The target surface in question lies on a ribonuclease P protein component from an Actinomycetota bacterium, where strands, loops and the ends of helices meet. It mixes nonpolar side chains with exposed backbone, and the binder set against it was a helical miniprotein of 64 residues.

Target sequence: MLPRACRLASGQSIQRVVRRGKRVPVGSLVVHVSVGTDLQPARAALIVSRKVGGSVVRHRVQRRLRHLLRPRLGLLGPGIEIVVRAQPSAAEASSVELGRDLDRALAKAGF

Starting binder: MSRREAERAIRELARKLRAGNFSSDVAWRIAQLLSRLRAEGMDEPYRELLSYKERFRRRRRRRQ

The two are predicted to dock like this:
């Protein structure tokens, strides 16, 4: 679970990042990155659609991605907002593969 | 990156902010530099750049 201070909490904020952010598809993930004007710590939201699988599978993918995101958000500067969307193939990806995809996506976004 | 390179990049971004350039491009460059400075442990340049961002953010709020 992401700490409250690191969570994009509103649907409006999530939609803004998806709509206006840089879209970086890598492996089992599509990562949207946006930079705001405020000084809030880097924040993220996770989107795991029903196409990924049933409830148990989706919760497993969400948990893995939260654990992977948490330390990486701590290394990012303030104002960065991230939405991580899990593709259906994320259901079969290992935590190592998901972490690699996340790092590649951040690197492509310039981080 | 060297300390001198960091100082030069900060000065360039500060000039753009002073000139009123609050574009998304400048915002992206600032975020990238802040992240790099944090990753390399360059605390003083990090705080300096953050202070510029905060000062110019407050100016925009007053104008609006």
């Amino acid at each position: 679970m992401l700490p409250r201070a690191c969570r994009l909490a509103s649907g409006q904020s999530i939609q803004r990042v998806v709509r206006r952010g840089k879209r970086v598809p890598v492996g089992s993930l599509v990562v949207h990155v946006s930079v705001g004007t405020d000084l809030q710590p880097a924040r993220a939201a996770l989107i795991v659609s029903r196409k990924v699988g049933g409830s148990v599978v989706r919760h497993r993918v969400q948990r893995r991605l939260r654990h992977l995101l948490r330390p990486r958000l701590g290394l990012l500067g303030p104002g960065i907002e991230i939405v991580v969307r899990a593709q259906p193939s994320a259901a079969e990806a290992s935590s190592v593969e998901l972490g690699r995809d996340l790092d590649r996506a951040l690197a492509k976004a310039g981080f | 990156m060297s300390r001198r390179e960091a100082e030069r990049a900060i000065r360039e971004l500060a000039r753009k902010l002073r000139a009123g350039n609050f574009s998304s491009d400048v915002a992206w460059r600032i975020a990238q530099l802040l992240s790099r400075l944090r990753a390399e442990g360059m605390d003083e340049p990090y705080r300096e750049l953050l202070s510029y961002k905060e000062r110019f953010r407050r100016r925009r709020r007053r104008r609006q």

All structures here were computed, and every verdict on binding is a prediction drawn from a modeled interface, with nothing measured. Each step was compared with the baseline, the best design up to that point. The first baseline was the starting binder, which could not be placed reliably on the target.

The first step, Gln32Glu in the binder's second helix, was worth a look because it impaired predicted binding. It replaced a neutral amide with a negative charge. Neither version had a dependable pose, so contacts could not explain the difference.

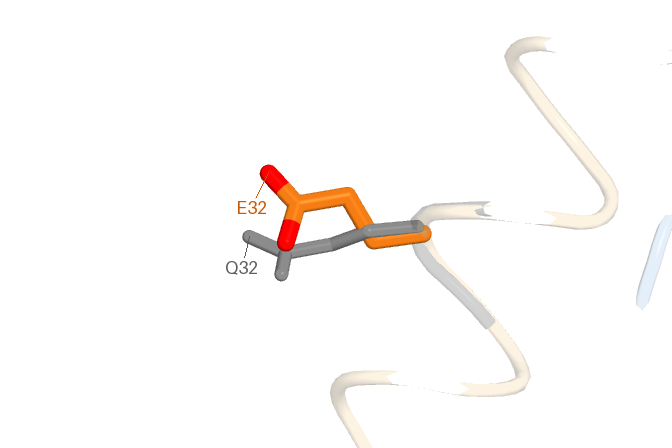
Gln32Glu, with the old binder overlaid on the new pose and no target residue near enough to draw; close-ups show old side chains in gray, new ones in orange and target residues in blue. In every panel, a dashed line is a polar contact in that particular model; the discussion ignores those that don't recur across predictions.

Once Gln32Asn was introduced, the design became a weaker binder in the model. The amide survived on a side chain one carbon shorter, but the placement remained too uncertain to show why that mattered.

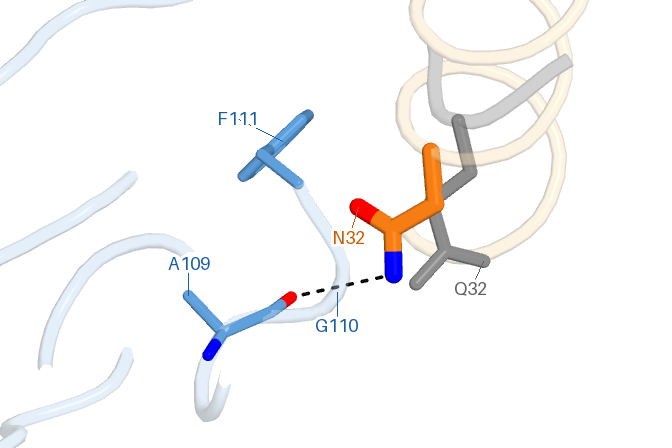
Gln32Asn with target Ala109, Gly110 and Phe111.

With Arg57Trp, in the third helix, predicted affinity decreased. Trading a flexible positive side chain for a large aromatic one left the binder without a settled position, and the mutation was dropped.

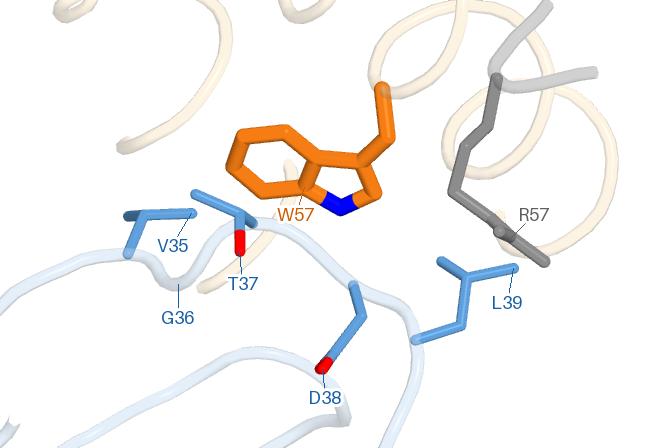
Arg57Trp with target residues Val35 through Leu39.

Checked in silico, Leu50Trp looked like a downgrade. This added bulk elsewhere on the third helix, again without producing an interface reliable enough to interpret.

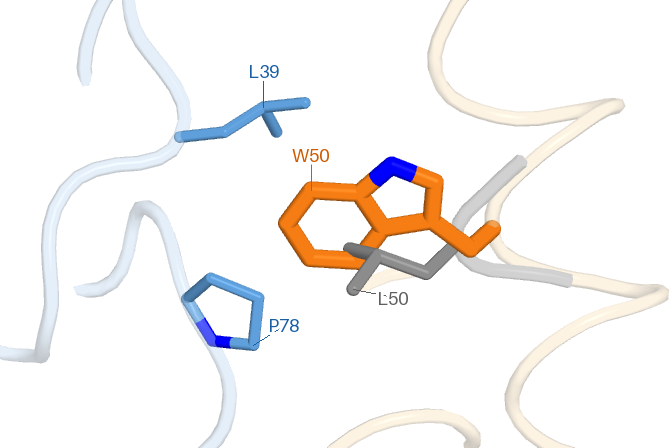
Leu50Trp with target Leu39 and Pro78.

Ala39Gln, in the second helix, deserved a look because it greatly improved predicted binding. The binder now took up a well-defined pose, with its new glutamine lying against target Leu75 and hydrogen bonding to that residue's backbone. Glutamine offers reach and a polar tip that alanine lacks, and these plausibly anchored the helix. This design became the baseline.

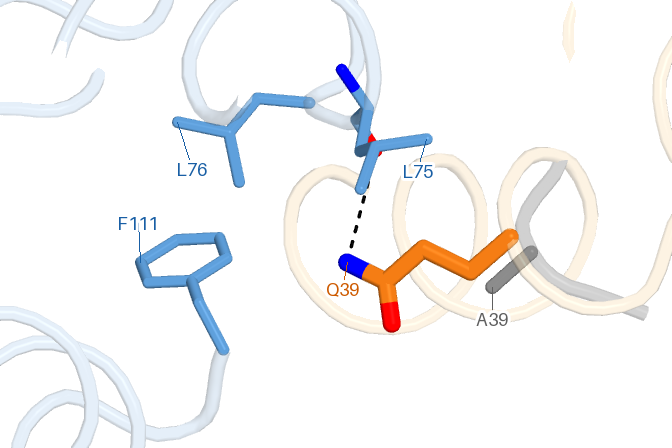
Ala39Gln with target Leu75, Leu76 and Phe111.

Once Ser35Ala/Lys53Trp/Glu54Arg was introduced, the design became a far weaker predicted binder, and its pose was no longer dependable. Binder Ser35 had nestled against target Leu76 and Phe111 and hydrogen bonded to the Gly77 backbone, while binder Lys53 and Glu54 had rested on target Leu39. Removing the serine hydroxyl may have been costly, but the added bulk at 53 or the reversed charge at 54 could also have been responsible.

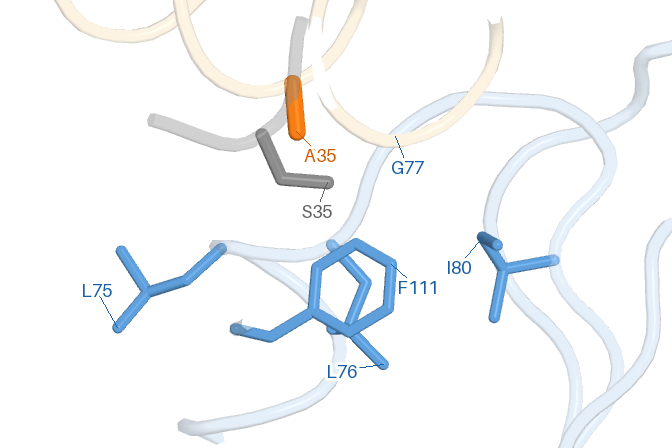
Ser35Ala with target Leu75, Leu76, Gly77, Ile80 and Phe111.

In the case of Gln32Leu/Arg38Asp/Arg57Leu, expected affinity fell steeply, and the placement became uncertain. Binder Gln32 and Arg38 had hydrogen bonded to the backbones of target Ala109 and Leu76, respectively, and binder Arg57 had leaned on target Thr37. Leucine cannot make a side-chain hydrogen bond, and aspartate is a short acceptor where arginine is a long donor. Either change could have hurt, though none of the three was tested alone.

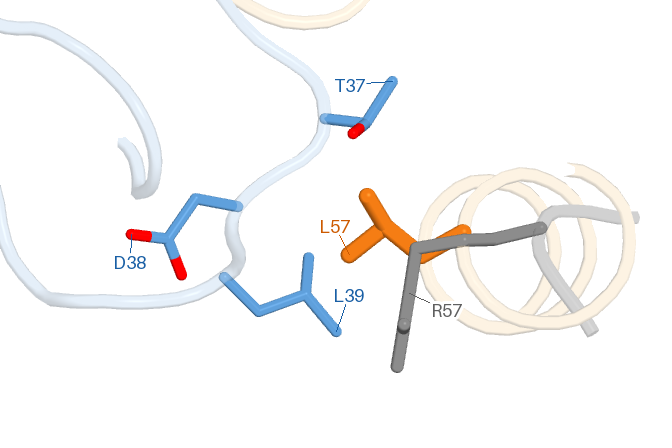
Arg57Leu, overlaid on the earlier pose, with target Thr37, Asp38 and Leu39.

Checked in silico, Arg38Lys looked like an upgrade. The arginine had lain against target Leu75 and Leu76 and bonded to the Leu76 backbone. Lysine gave up that packing but hydrogen bonded to the backbones of both Gly74 and Leu76, and binder Lys53 gained a bond to the target Gly36 backbone. A compact ammonium group probably suited the carbonyls exposed at the end of this target helix. Lys38 joined Gln39 in the baseline.

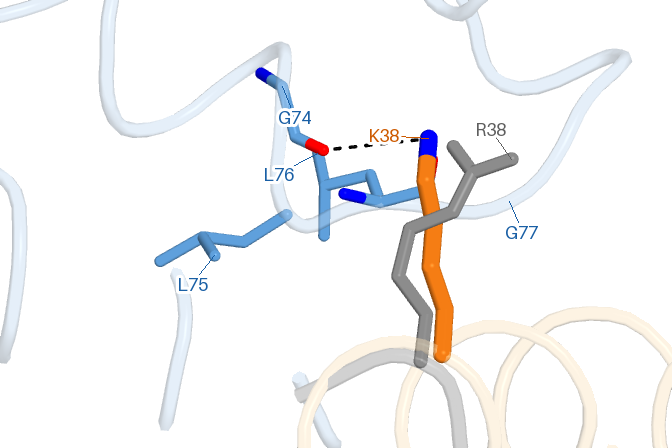
Arg38Lys with target Gly74, Leu75, Leu76 and Gly77.

Ala27Glu, early in the second helix, merited attention because it severely impaired predicted binding. The alanine had only grazed target Val35, and with glutamate no reliable pose remained. A carboxylate may have been hard to accommodate beside a nonpolar side chain and backbone carbonyls, where it would shed water with little in return.

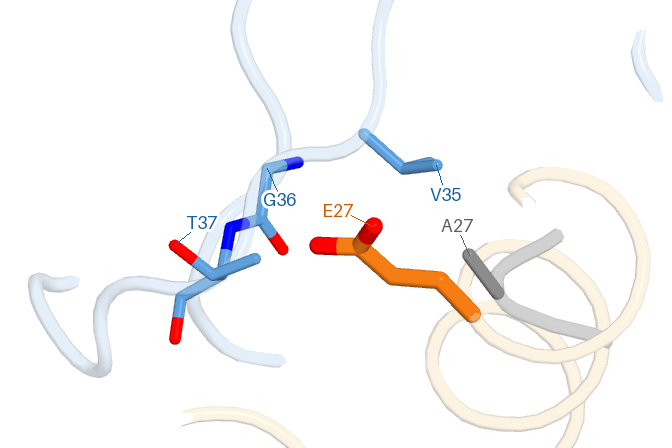
Ala27Glu, overlaid on the earlier pose, with target Val35, Gly36 and Thr37.

Once Tyr46Trp was introduced in the third helix, the design became a much weaker binder in the model. Tyrosine had brushed target Gly77 and Pro78, whereas tryptophan brushed only Pro78, and binder Lys53 lost its bond to the target Gly36 backbone. The larger ring may have nudged the helix out of position, although such light contacts did not fully explain so large a loss.

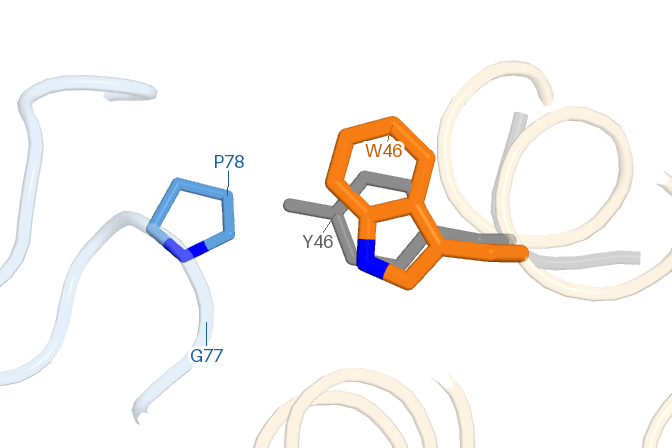
Tyr46Trp with target Gly77 and Pro78.

With Gln32Glu, now made in the current baseline, predicted affinity dropped sharply. This time there were contacts to interpret: the glutamine had hydrogen bonded to the backbone of target Ala109 and lain against Gly110 and Phe111. Glutamate has nearly the same shape but cannot normally donate a hydrogen bond, and it brought negative charge near the end of the target chain. Either could explain why the pose dissolved. A need for a donor with enough reach would also fit the earlier asparagine result.

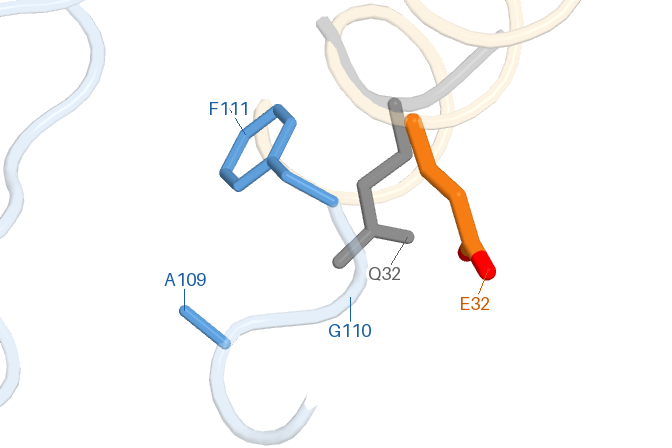
Gln32Glu, overlaid on the earlier pose, with target Ala109, Gly110 and Phe111.

Checked in silico, Ala27Leu looked like a gain. Where alanine had scarcely reached target Val35, leucine settled against Gly36 and Thr37. Binder Lys38 also picked up contact with target Leu75, while binder Lys53 met target Thr37 and hydrogen bonded to the Asp38 backbone. Set beside the glutamate result, this suggested room for a larger side chain if it was nonpolar. Leu27 was carried into the baseline.

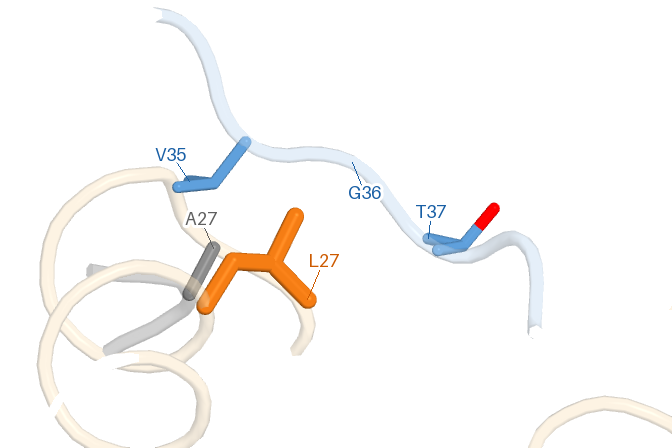
Ala27Leu with target Val35, Gly36 and Thr37.

Arg29Lys was worth a look because it left predicted binding about where it was. Although this position lay on the second helix, neither side chain kept up any contact with the target, and the positive charge was conserved. The baseline retained arginine.

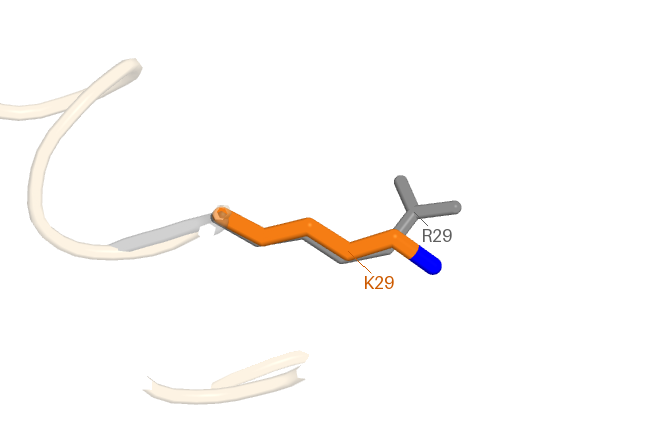
Arg29Lys, with no target residue near enough to draw.

Once Leu27Tyr/Ala31Phe/Glu54Met was introduced, the design became a far weaker predicted binder with no trustworthy placement. Binder Ala31 had fitted against target Val35, Ile80 and Phe111, so a phenyl ring there may have held the helix off the surface. However, tyrosine also replaced the leucine lying on target Gly36 and Thr37, and methionine replaced the glutamate on target Leu39, so the cause remained open.

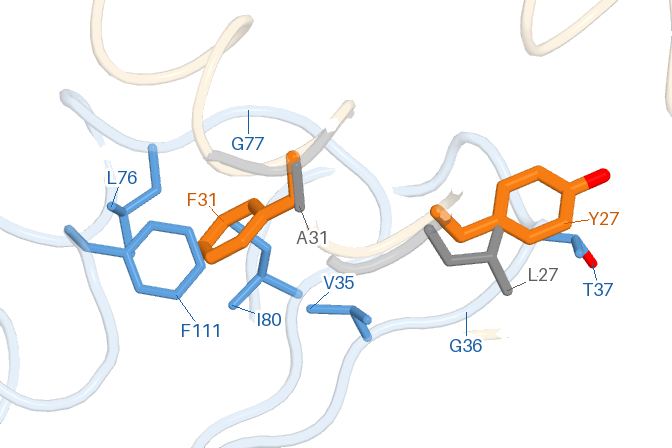
Leu27Tyr and Ala31Phe, overlaid on the earlier pose, with target residues including Val35, Gly36, Thr37, Ile80 and Phe111.

In the case of Ala14Gly, expected affinity stayed roughly put. This position in the first helix had no lasting contact with the target in either form. Glycine generally makes helices less stable, but no clear cost appeared here, and the baseline kept alanine.

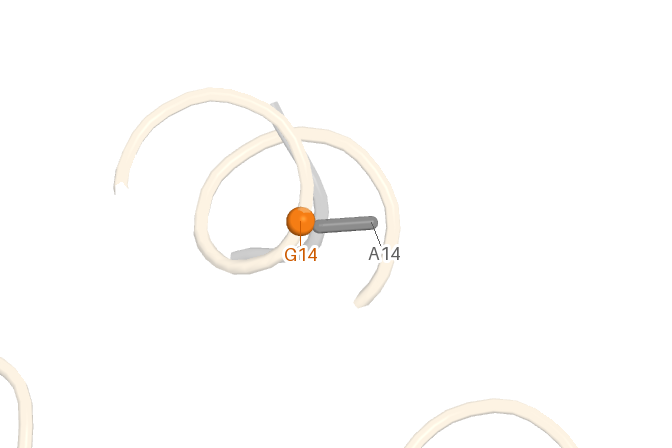
Ala14Gly, with no target residue near enough to draw.

Checked in silico, Trp28Phe looked like a downgrade. The second-helix tryptophan had spanned target Lys22, Val33, Val35, Ala109 and Phe111. Phenylalanine kept the valines and Phe111 and added Ser34, but no longer reached Lys22 or Ala109. Binder Leu27 and Leu50 gained contact with target Val35 and Leu39, respectively, while binder Lys38 lost target Leu75 and binder Lys53 lost its bond to target Asp38. The broader indole ring apparently covered this patch better.

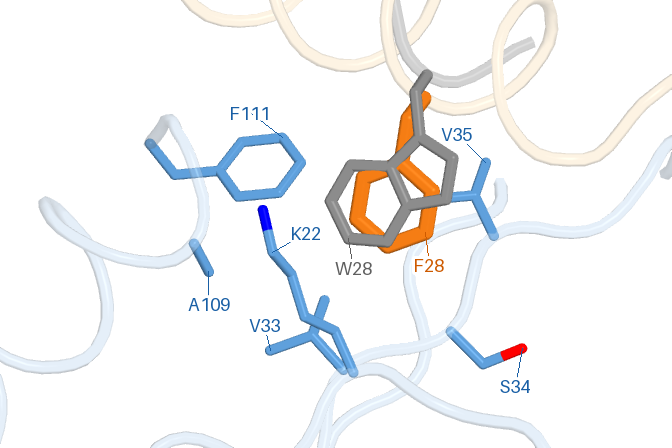
Trp28Phe with target Lys22, Val33, Ser34, Val35, Ala109 and Phe111.

Leu50Arg/Glu54Ala/Arg57Asn, all in the third helix, deserved a look because it improved predicted binding. Binder position 50 moved its contact from target Pro78 to Leu39, and Ala54 still touched Leu39 as the glutamate had. Asn57 only skimmed target Thr37, giving up the arginine's backbone bond there and its contact with Asp38. A closer fit around target Leu39, or less negative charge near Asp38, might have outweighed those losses, but no single mutation could be credited. All three entered the baseline.

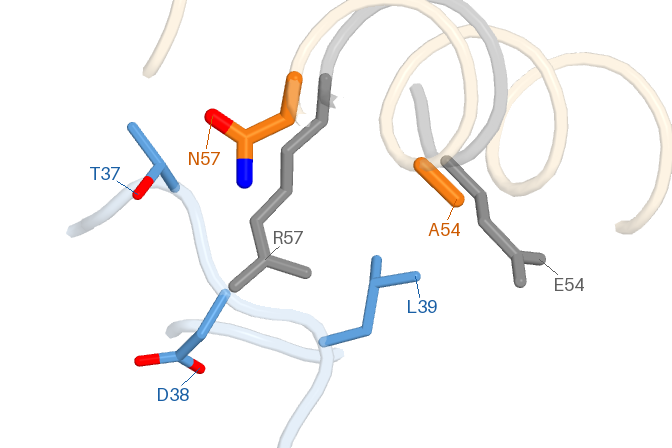
Arg57Asn and Glu54Ala with target Thr37, Asp38 and Leu39.

Once Lys38Trp was introduced, the design became a much weaker binder in the model and could no longer be placed reliably. The lysine had hydrogen bonded to the backbones of target Gly74 and Leu76. A rigid, neutral indole probably could not stand in for a flexible positive donor, the chemistry that both lysine and arginine had supplied.

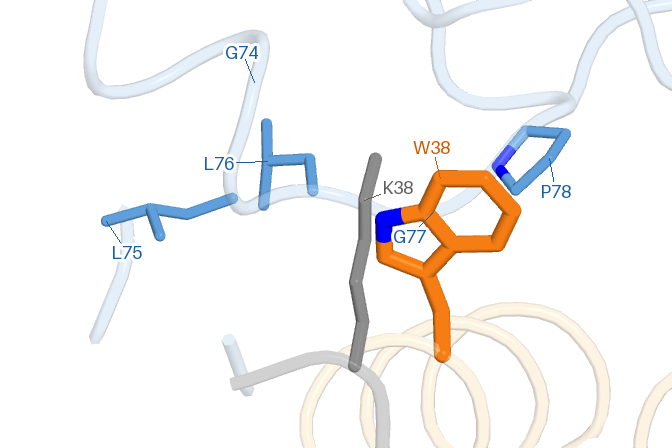
Lys38Trp with target residues Gly74 through Pro78.

With Leu27Lys/Ala31Gly/Arg50Lys, predicted affinity fell heavily and the pose became uncertain. The mutations put a charge where leucine had covered target Gly36 and Thr37, removed the methyl group facing target Val35, Ile80 and Phe111, and shortened the side chain on target Leu39. Lost nonpolar packing and a more flexible helix were plausible causes, but they could not be separated.

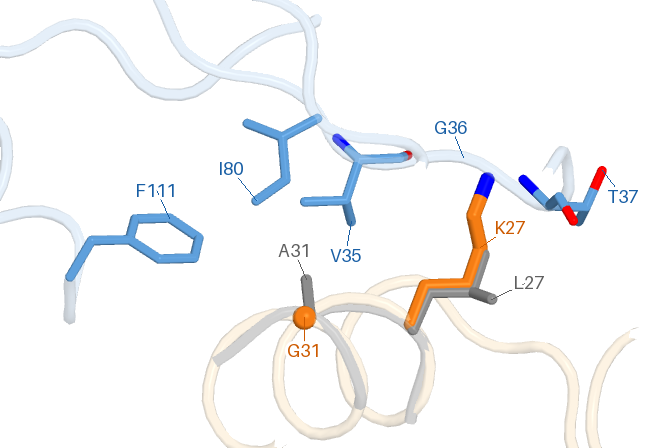
Ala31Gly and Leu27Lys, overlaid on the earlier pose, with target Val35, Gly36, Thr37, Ile80 and Phe111.

The best design overall therefore carried Ala27Leu/Arg38Lys/Ala39Gln/Leu50Arg/Glu54Ala/Arg57Asn. It was predicted to bind far better than the starting binder, through a confidently modeled interface.

Final binder: MSRREAERAIRELARKLRAGNFSSDVLWRIAQLLSRLKQEGMDEPYRELRSYKARFNRRRRRRQ

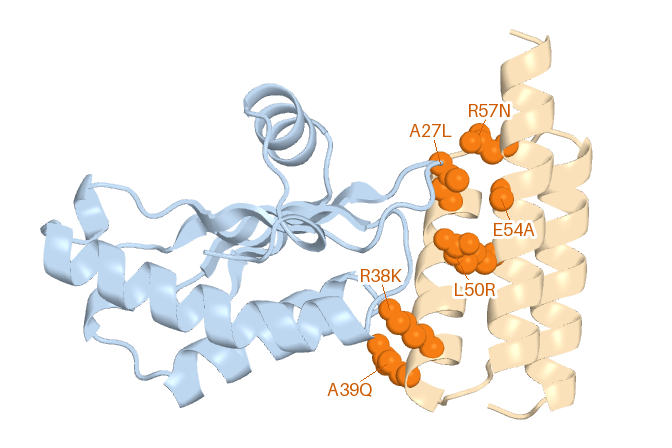
The final complex, with the target in pale blue, the binder in pale orange and side chains that differ from the start as orange spheres.

The predictions favored a binder whose second helix combined nonpolar packing with hydrogen bonds to the target's backbone. The packing came from a medium nonpolar side chain at binder position 27 against target Gly36 and Thr37, and a broad tryptophan at 28 over target Val33, Val35 and Phe111. Binder Leu34 covered target Pro78, and Ala31 faced Val35, Ile80 and Phe111, where a small side chain seemed suitable, though it was never varied alone.

The favored polar residues were glutamine at binder position 32 for target Ala109, lysine at 38 for Gly74 and Leu76, and glutamine at 39 for Leu75. Binder Ser35 added a bond to target Gly77. On the third helix, Lys53 bonded to the backbones of target Gly36 and Asp38, and gathered with Arg50 and Ala54 around target Leu39.

The predictions argued against negative charge at binder positions 27 and 32, a shorter amide at 32, a smaller ring at 28, and tryptophan at 38 or 46. The mutations tried at 14 and 29, which had no steady contact with the target, made little predicted difference.